How does a small protein hold a surface that mixes charged side chains, nonpolar ones and exposed backbone? Charged and polar groups need partners when they lose their water, while nonpolar groups favor close packing. That was the problem posed by a site on the 8-oxo-dGTP pyrophosphatase MutT, a NUDIX family protein from Acetobacteraceae. All structures and binding outcomes here were computed, not measured.

Our target was: MPDGMMLGGGTPAGELRRQCAAVPLLGAAGDLRVVLVTSRETRRWVVPKGWVEPGEAPHVSAAREAFEEAGLEGEAEADPLGIYAYDKRKANGVLLPCEVLVFRYRVNRLLSEWPERHQRERRLFRPEAAAALVLEPDLARLLRSLATG

The starting minibinder, of 68 residues, was: MSDEERIEILLALLKIIQESGDKKLKEEIIKIIREIMRDMDDDQEDELIIRFGKENPNSSVLQLVFRN

Backbone model:
């Protein structure tokens, strides 16, 4: 669900904050691959994700995160694939509930140089494997839905 | 060792991690799993992940082992 929601820190406790994520896809039906990257601190396999920029459509923000985090050129679909929620821990220990709008992203090219190349690993997974590796159950469900295509 | 034999060994090791309460044993088995996996290609790793995930859908073992 795209919207012009407020971004940044300082949101009151219990109010959801909006992030966006790309599920980057390569290949044809029956041979799809999902691009995942490792998170910087815990080194878990995740999708590229970030805050929705003010004045920008959420799928456009997701495409920029795909470039910055995963070194991808391509196009995000405007219609969301789905939503998942998680609690983000802030530096002061307060949990900030976050909602993540998830968009399919068609990969046109994997770049060899990109902003976070040295901070993250990048790997292609079959959708079922990606679903088994991510921590968030709703994200895993979205990824598995791509395997049944 | 055949690819299927390797995957069967890894599945058994993952199951030991899932069933053990011994943190030190888990850490040692994870090291062994990572050594065996170093020579696997992405398709073999995906097959391992998919097979374990199907048989153990509520397990957190894959997230523990595949943390980089």
């Amino acid at each position: 669900m795209p919207d012009g929601m407020m971004l940044g820190g300082g949101t009151p406790a219990g109010e959801l904050r909006r992030q966006c994520a790309a599920v980057p896809l390569l290949g044809a039906a029956g041979d799809l691959r999902v691009v995942l990257v490792t998170s910087r601190e815990t080194r878990r396999w995740v999708v590229p994700k970030g805050w929705v920029e003010p004045g920008e459509a959420p799928h456009v923000s997701a495409a920029r995160e795909a470039f910055e985090e995963a070194g991808l050129e391509g196009e995000a679909e405007a219609d969301p694939l789905g939503i998942y929620a998680y609690d983000k821990r802030k530096a002061n220990g307060v949990l900030l509930p976050c909602e993540v709008l998830v968009f399919r992203y068609r990969v046109n090219r994997l770049l060899s140089e990109w902003p976070e190349r040295h901070q993250r690993e990048r790997r292609l997974f079959r959708p079922e494997a990606a679903a088994a590796l991510v921590l968030e159950p709703d994200l895993a469900r979205l990824l598995r839905s791509l395997a049944t295509g | 060792m055949s690819d299927e034999e390797r995957i069967e060994i890894l599945l058994a090791l993952l199951k030991i991690i899932q069933e053990s309460g011994d943190k030190k044993l888990k850490e040692e088995i994870i090291k062994i799993i990572r050594e065996i996996m170093r020579d696997m290609d992405d398709d073999q790793e995906d097959e391992l992940i998919i097979r374990f995930g199907k048989e153990n859908p509520n397990s957190s073992v894959l997230q523990l082992v595949f943390r980089n």

The binder's third helix set acidic side chains against target R33 and R123, and two isoleucines around target A129. Its fourth helix met the target from A132 to L135, and its tail ran beside target R43 and W45. Each mutant of the binder was compared with the parent sequence, meaning the best design up to that point.

The first mutation, Q to W at position 63, was expected to weaken the complex greatly. From the fourth helix, glutamine had hydrogen bonded to the backbone of target A132 and V134 and touched L133 and L135. Tryptophan only rested on target R44, suggesting that its bulky ring could not replace the amide.

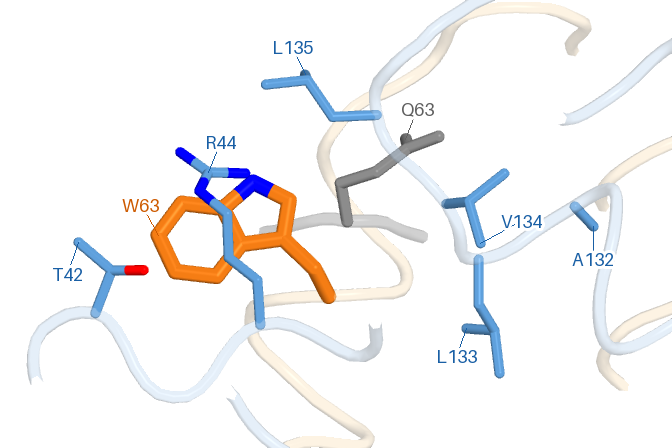
Q to W at position 63 is shown near target R44, A132 and V134, with the old side chain gray, the new one orange and target residues blue. Throughout, dashed lines are the polar contacts of just the one model drawn; the discussion ignores those that don't recur across predictions.

After E to R at position 47, Q to L at position 63 and F to S at position 66, predicted affinity fell. Arginine found no steady partner, and leucine lost glutamine's hydrogen bonds. Serine bonded to target W45 and R123, but that apparently did not compensate.

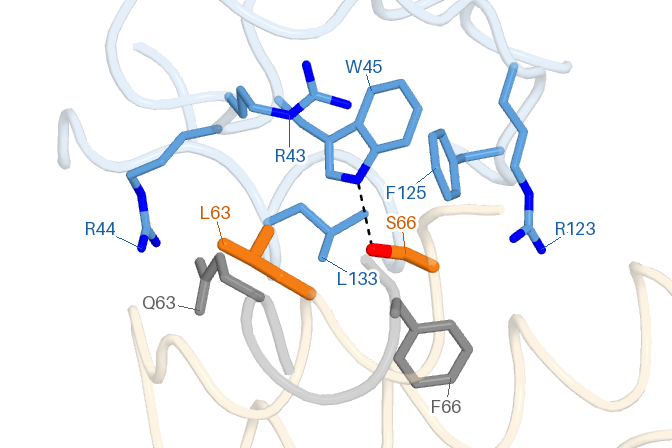
F to S at position 66 and Q to L at position 63 appear near target R44, W45 and L133, with the old binder overlaid on the new pose.

With E to K at position 45 and F to Q at position 66, the modelled grip was looser. Glutamine kept the backbone hydrogen bond to target W45, while lysine replaced a salt bridge to target R123 with a meeting of like charges. Either mutation could have contributed.

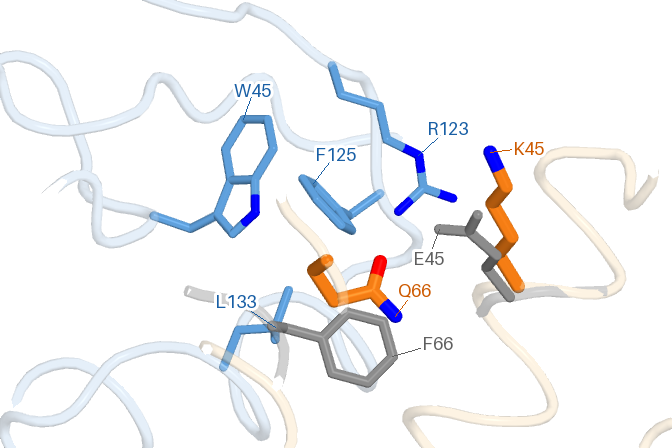
F to Q at position 66 and E to K at position 45 appear with target W45 and R123.

A mutant combining D to S at position 46, L to K at position 62 and N to L at position 68 was predicted to bind far more loosely than the parent sequence. D46 had paired with target R123, L62 had grazed target A132 and L133, and N68 had bonded to target R43 and E121. No reliable pose emerged to explain the loss.

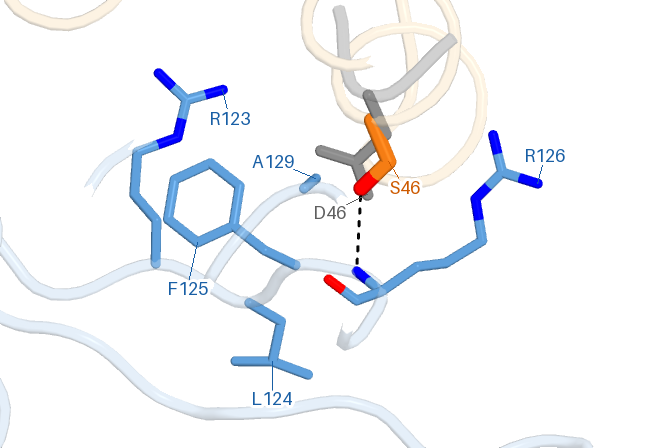
D to S at position 46 is drawn with target R123, F125 and R126.

On its own, E to W at position 45 was expected to weaken the complex. The new ring lay against the target's W45, R123 and F125, but binder positions 45 and 46 both lost their salt bridges to R123. The added packing seemed a poor exchange.

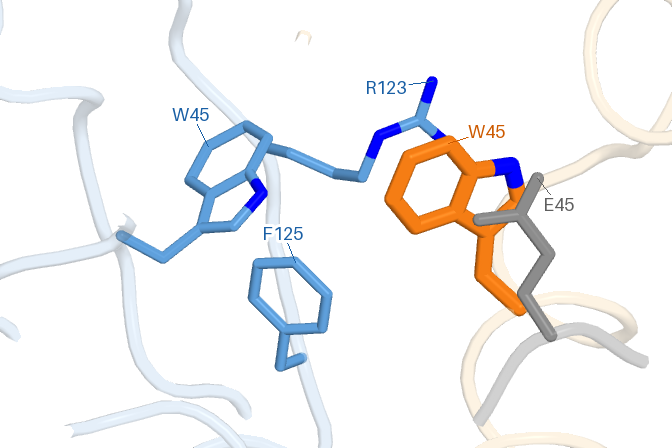
E to W at position 45 appears beside the target's W45, R123 and F125.

Predicted affinity after I to T at position 50 dropped sharply. Isoleucine had covered target R126, E128 and A129, whereas the smaller, more polar threonine reached only E128. Binder D46 also lost its salt bridge, so this packing may have helped seat the third helix.

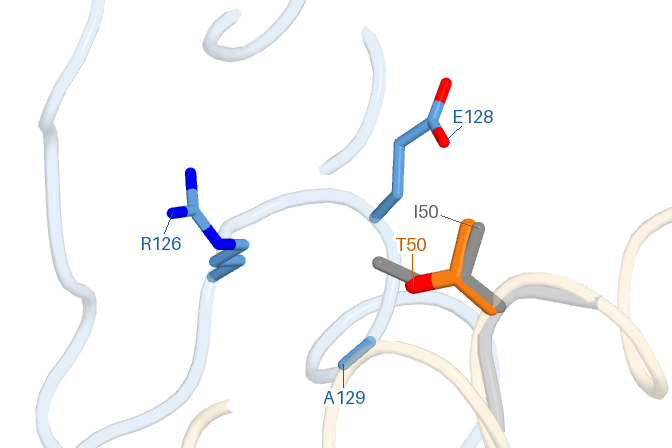
I to T at position 50 is shown with target R126, E128 and A129.

With R to T at position 67, the modelled grip was about as tight as before. This tail arginine had only brushed the target, perhaps leaving little to lose. Threonine settled against target R43 and R44 without evident benefit and was not kept.

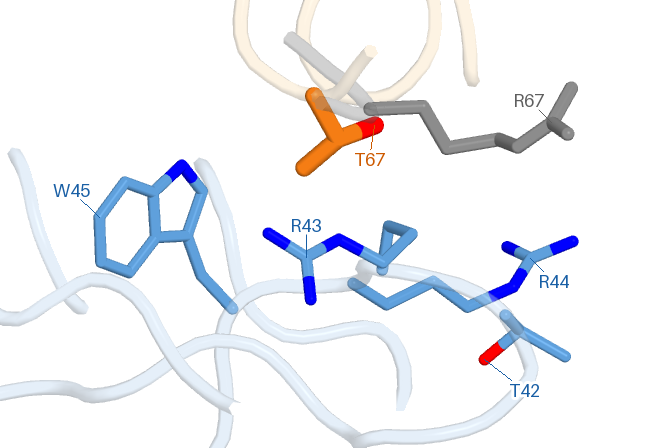
R to T at position 67 appears near target R43 and R44.

Pairing I to M at position 50 with Q to W at position 63 made the predicted binding far looser. The pose was too uncertain to tell what became of the old contacts around target A129 and L133, though the tryptophan had already been costly alone.

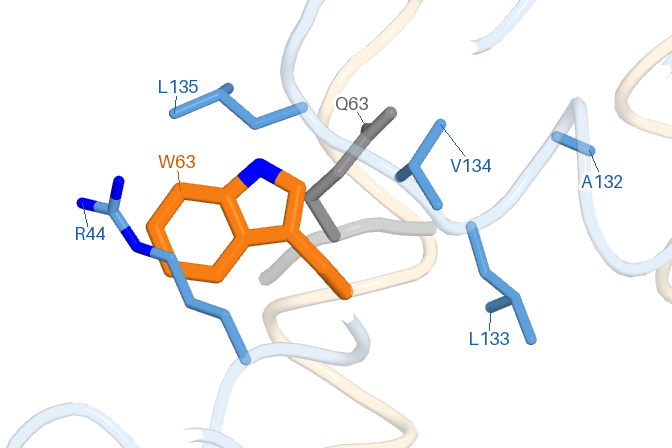
Q to W at position 63 is drawn with target R44, L133 and L135.

The mutation F to Y at position 66 was expected to weaken the complex severely. Tyrosine still touched target L133 and leaned on target W45, but the backbone hydrogen bond to W45 disappeared. Accommodating one extra hydroxyl may have displaced the tail.

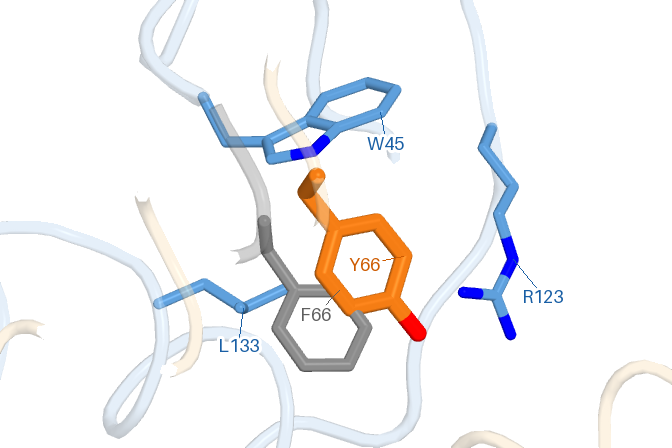
F to Y at position 66 appears with target W45, R123 and L133.

After Q to N at position 63 and F to M at position 66, predicted affinity was essentially unchanged. The shorter amide found new backbone partners in target W45 and L133, and methionine preserved the main-chain bond to W45. Backbone recognition thus survived in another form, and the parent sequence stayed.

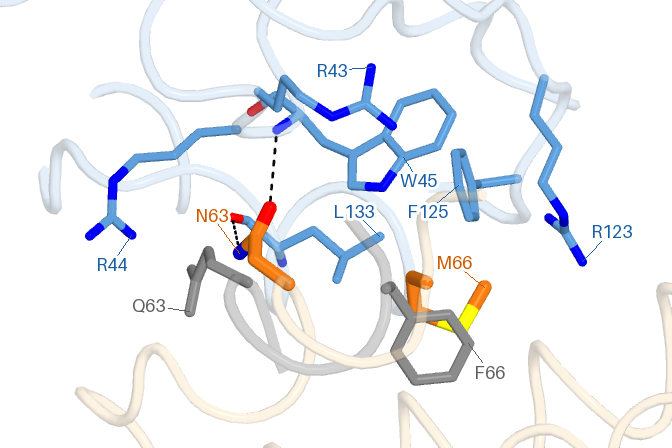
Q to N at position 63 and F to M at position 66 appear near target W45 and L133, with the old binder overlaid on the new pose.

With E to D at position 45, K to Y at position 54 and L to M at position 62, the modelled grip was far looser. Only E45 had made a firm contact, its salt bridge to target R123. A shorter acid might reach less well, but without a dependable pose that remained a guess.

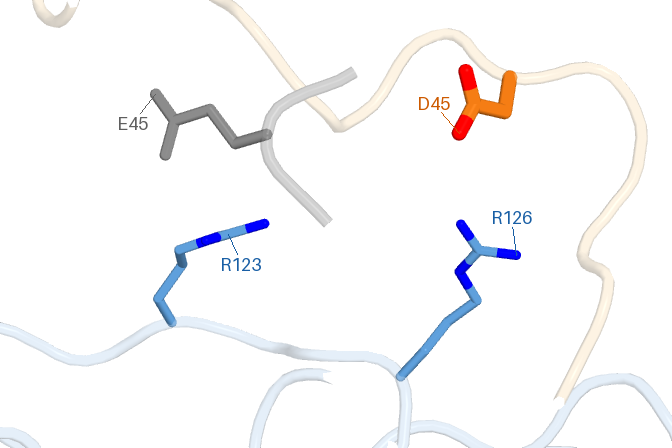
E to D at position 45 appears near target R123 and R126, with the mutant overlaid on the earlier pose.

The mutant with D to F at position 42, K to E at position 54 and Q to N at position 63 was predicted to bind more tightly. Phenylalanine stayed against target R123, giving up aspartate's salt bridge and backbone bond, while E54 had no lasting contact. Asparagine again bonded to the backbone of target W45 and L133, and the tail gained hydrogen bonds to target R43 and E121. Credit could not be divided, and all three entered the parent sequence.

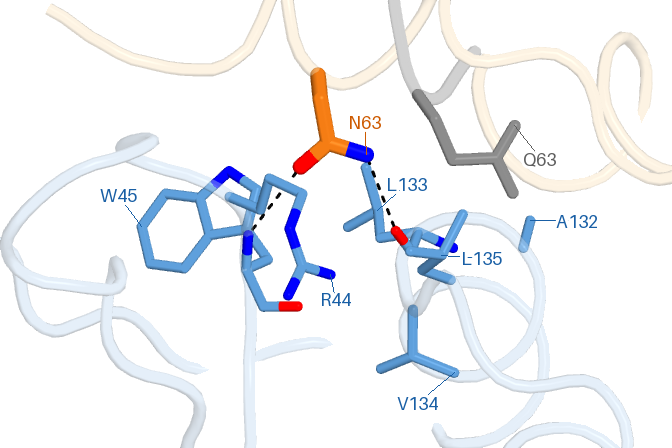
Q to N at position 63 is shown with target R44, W45 and L133.

In this background, F to M at position 66 was expected to weaken the complex. Methionine kept the bond to target W45 and added packing against F125 and L133, yet binder R67 lost its bond to the backbone of target R43. Phenylalanine may have helped position its neighbor.

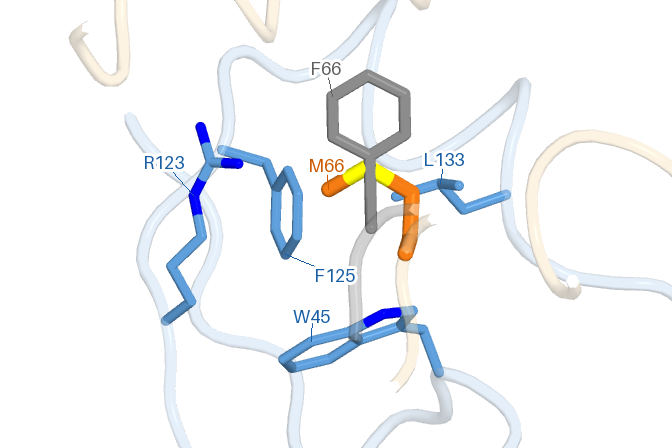
F to M at position 66 appears beside target W45, F125 and L133.

Predicted affinity after G to N at position 53 stayed about level. Asparagine rested on target A132, which glycine had only skimmed, but this contact apparently added little. The mutation was not retained.

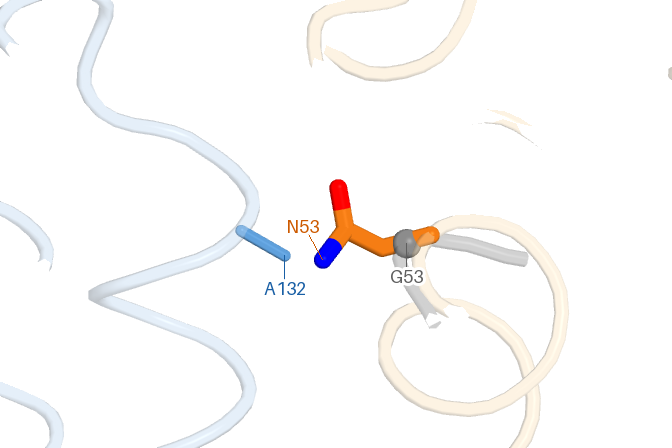
G to N at position 53 is drawn with target A132.

When R to T at position 67 was tried again, the modelled grip loosened. By now R67 was bonding to the backbone of target T42 and R43. Threonine merely touched target W45, and binder N68 lost a hydrogen bond to target E121. A once neutral mutation had probably become costly because the tail had more to lose.

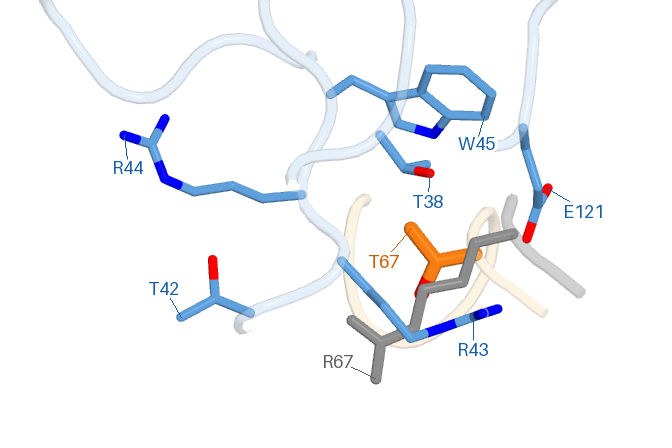
R to T at position 67 appears with target T42, R43, W45 and E121.

The mutant carrying S to P at position 59 was predicted to bind more tightly than the parent sequence, and replaced it. Serine had lacked a steady partner, whereas proline, in the fourth helix, nestled against target L133, V134 and L135. Its compact nonpolar ring plausibly suited that hydrophobic patch. Binder F42 also gained a backbone bond to target R123.

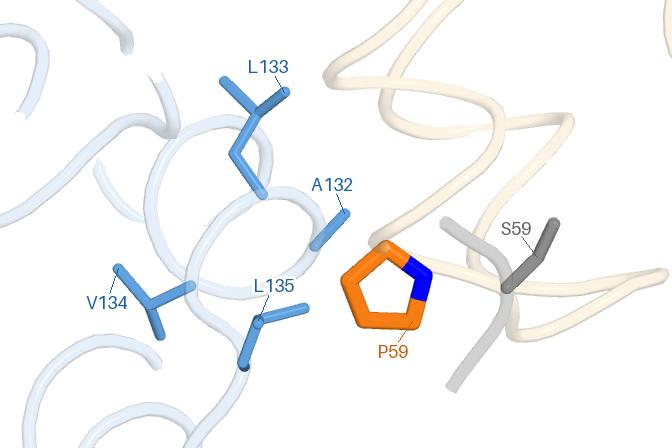
S to P at position 59 is shown with target L133, V134 and L135.

Together, D to S at position 46 and S to H at position 60 were expected to strengthen the complex, and both were carried forward. S46 gave up the salt bridge to target R123 and touched only R126, while H60 made no stable contact. Meanwhile, binder F42 moved from target R123 onto R33, L124 and F125. The smaller serine may have permitted this repacking, an option absent from the earlier S46 mutant, which lacked F42. Neither mutation was tested alone, however.

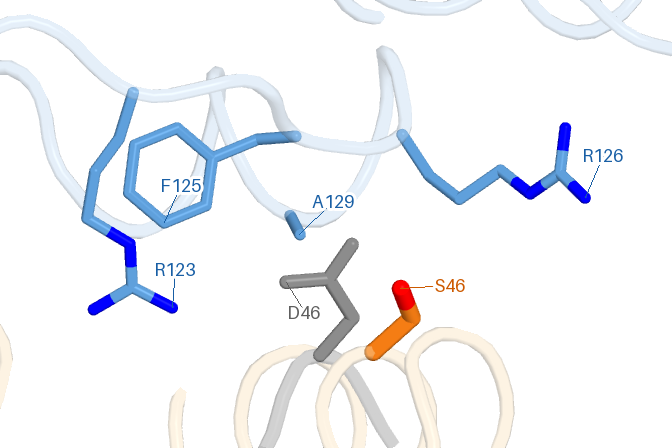
D to S at position 46 appears near target R123, F125 and R126.

After E to I at position 45, G to P at position 53 and L to Y at position 62, predicted affinity fell steeply, and no trustworthy pose was found. Possible causes included losing the acid that paired with target R123, distorting the third helix with proline, and crowding target A132 with tyrosine.

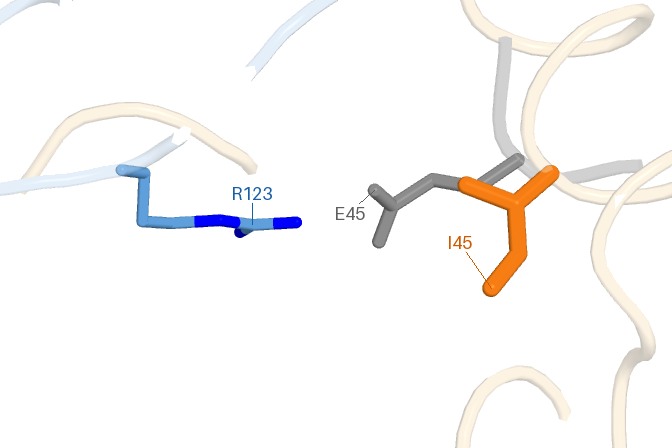
E to I at position 45 appears near target R123, with the mutant overlaid on the earlier pose.

With P to L at position 59, the modelled grip was much looser. Leucine touched the same hydrophobic patch, but binder N63 lost its bond to the backbone of target L133. Proline's shape or rigidity therefore seemed to matter beyond its nonpolar character.

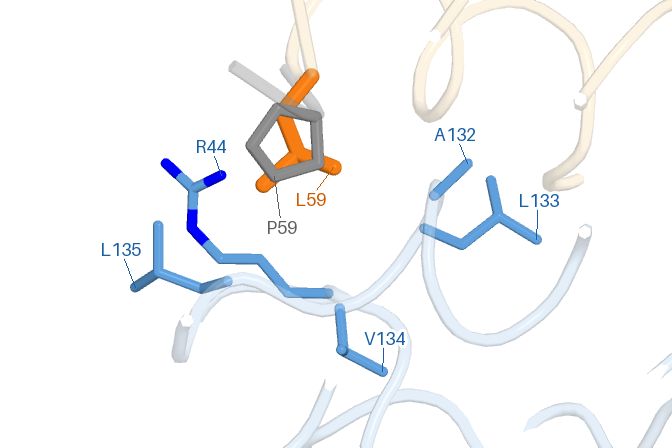
P to L at position 59 is drawn with target L133, V134 and L135.

The best design overall carried F42, S46, E54, P59, H60 and N63, and was predicted to bind far better than the start, with a confidently modelled interface.

Its sequence was: MSDEERIEILLALLKIIQESGDKKLKEEIIKIIREIMRDMDFDQESELIIRFGEENPNPHVLNLVFRN

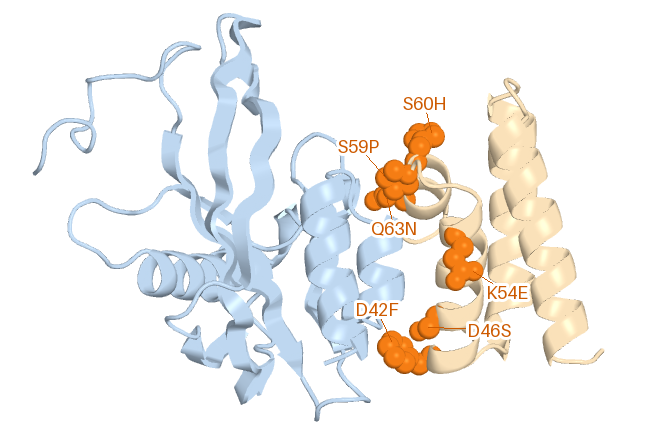
The whole final complex is shown with the target pale blue, the binder pale orange and side chains that differ from the start as orange spheres.

So what did this target want from a binder? Along the third helix, the predictions favored glutamate at position 45 to pair with target R123, and isoleucine at position 50 against target E128 and A129, beside the binder's never-mutated I49. They also favored an aromatic ring at position 42 near target F125 with a small residue at 46, though both arrived alongside other mutations.

In the fourth helix, they favored proline at position 59 on the target's hydrophobic patch and an amide at 63 to meet exposed backbone. In the tail, they favored F66 and R67, which joined N68 in hydrogen bonding to target W45, R123, R43 and E121.

The clearest things to avoid were tryptophan at binder position 45 or 63, threonine at 50, leucine at 59 and tyrosine at 66. Even modest substitutions carried large predicted costs, sometimes with a neighboring residue's bond lost as well, so each side chain was best judged together with those around it.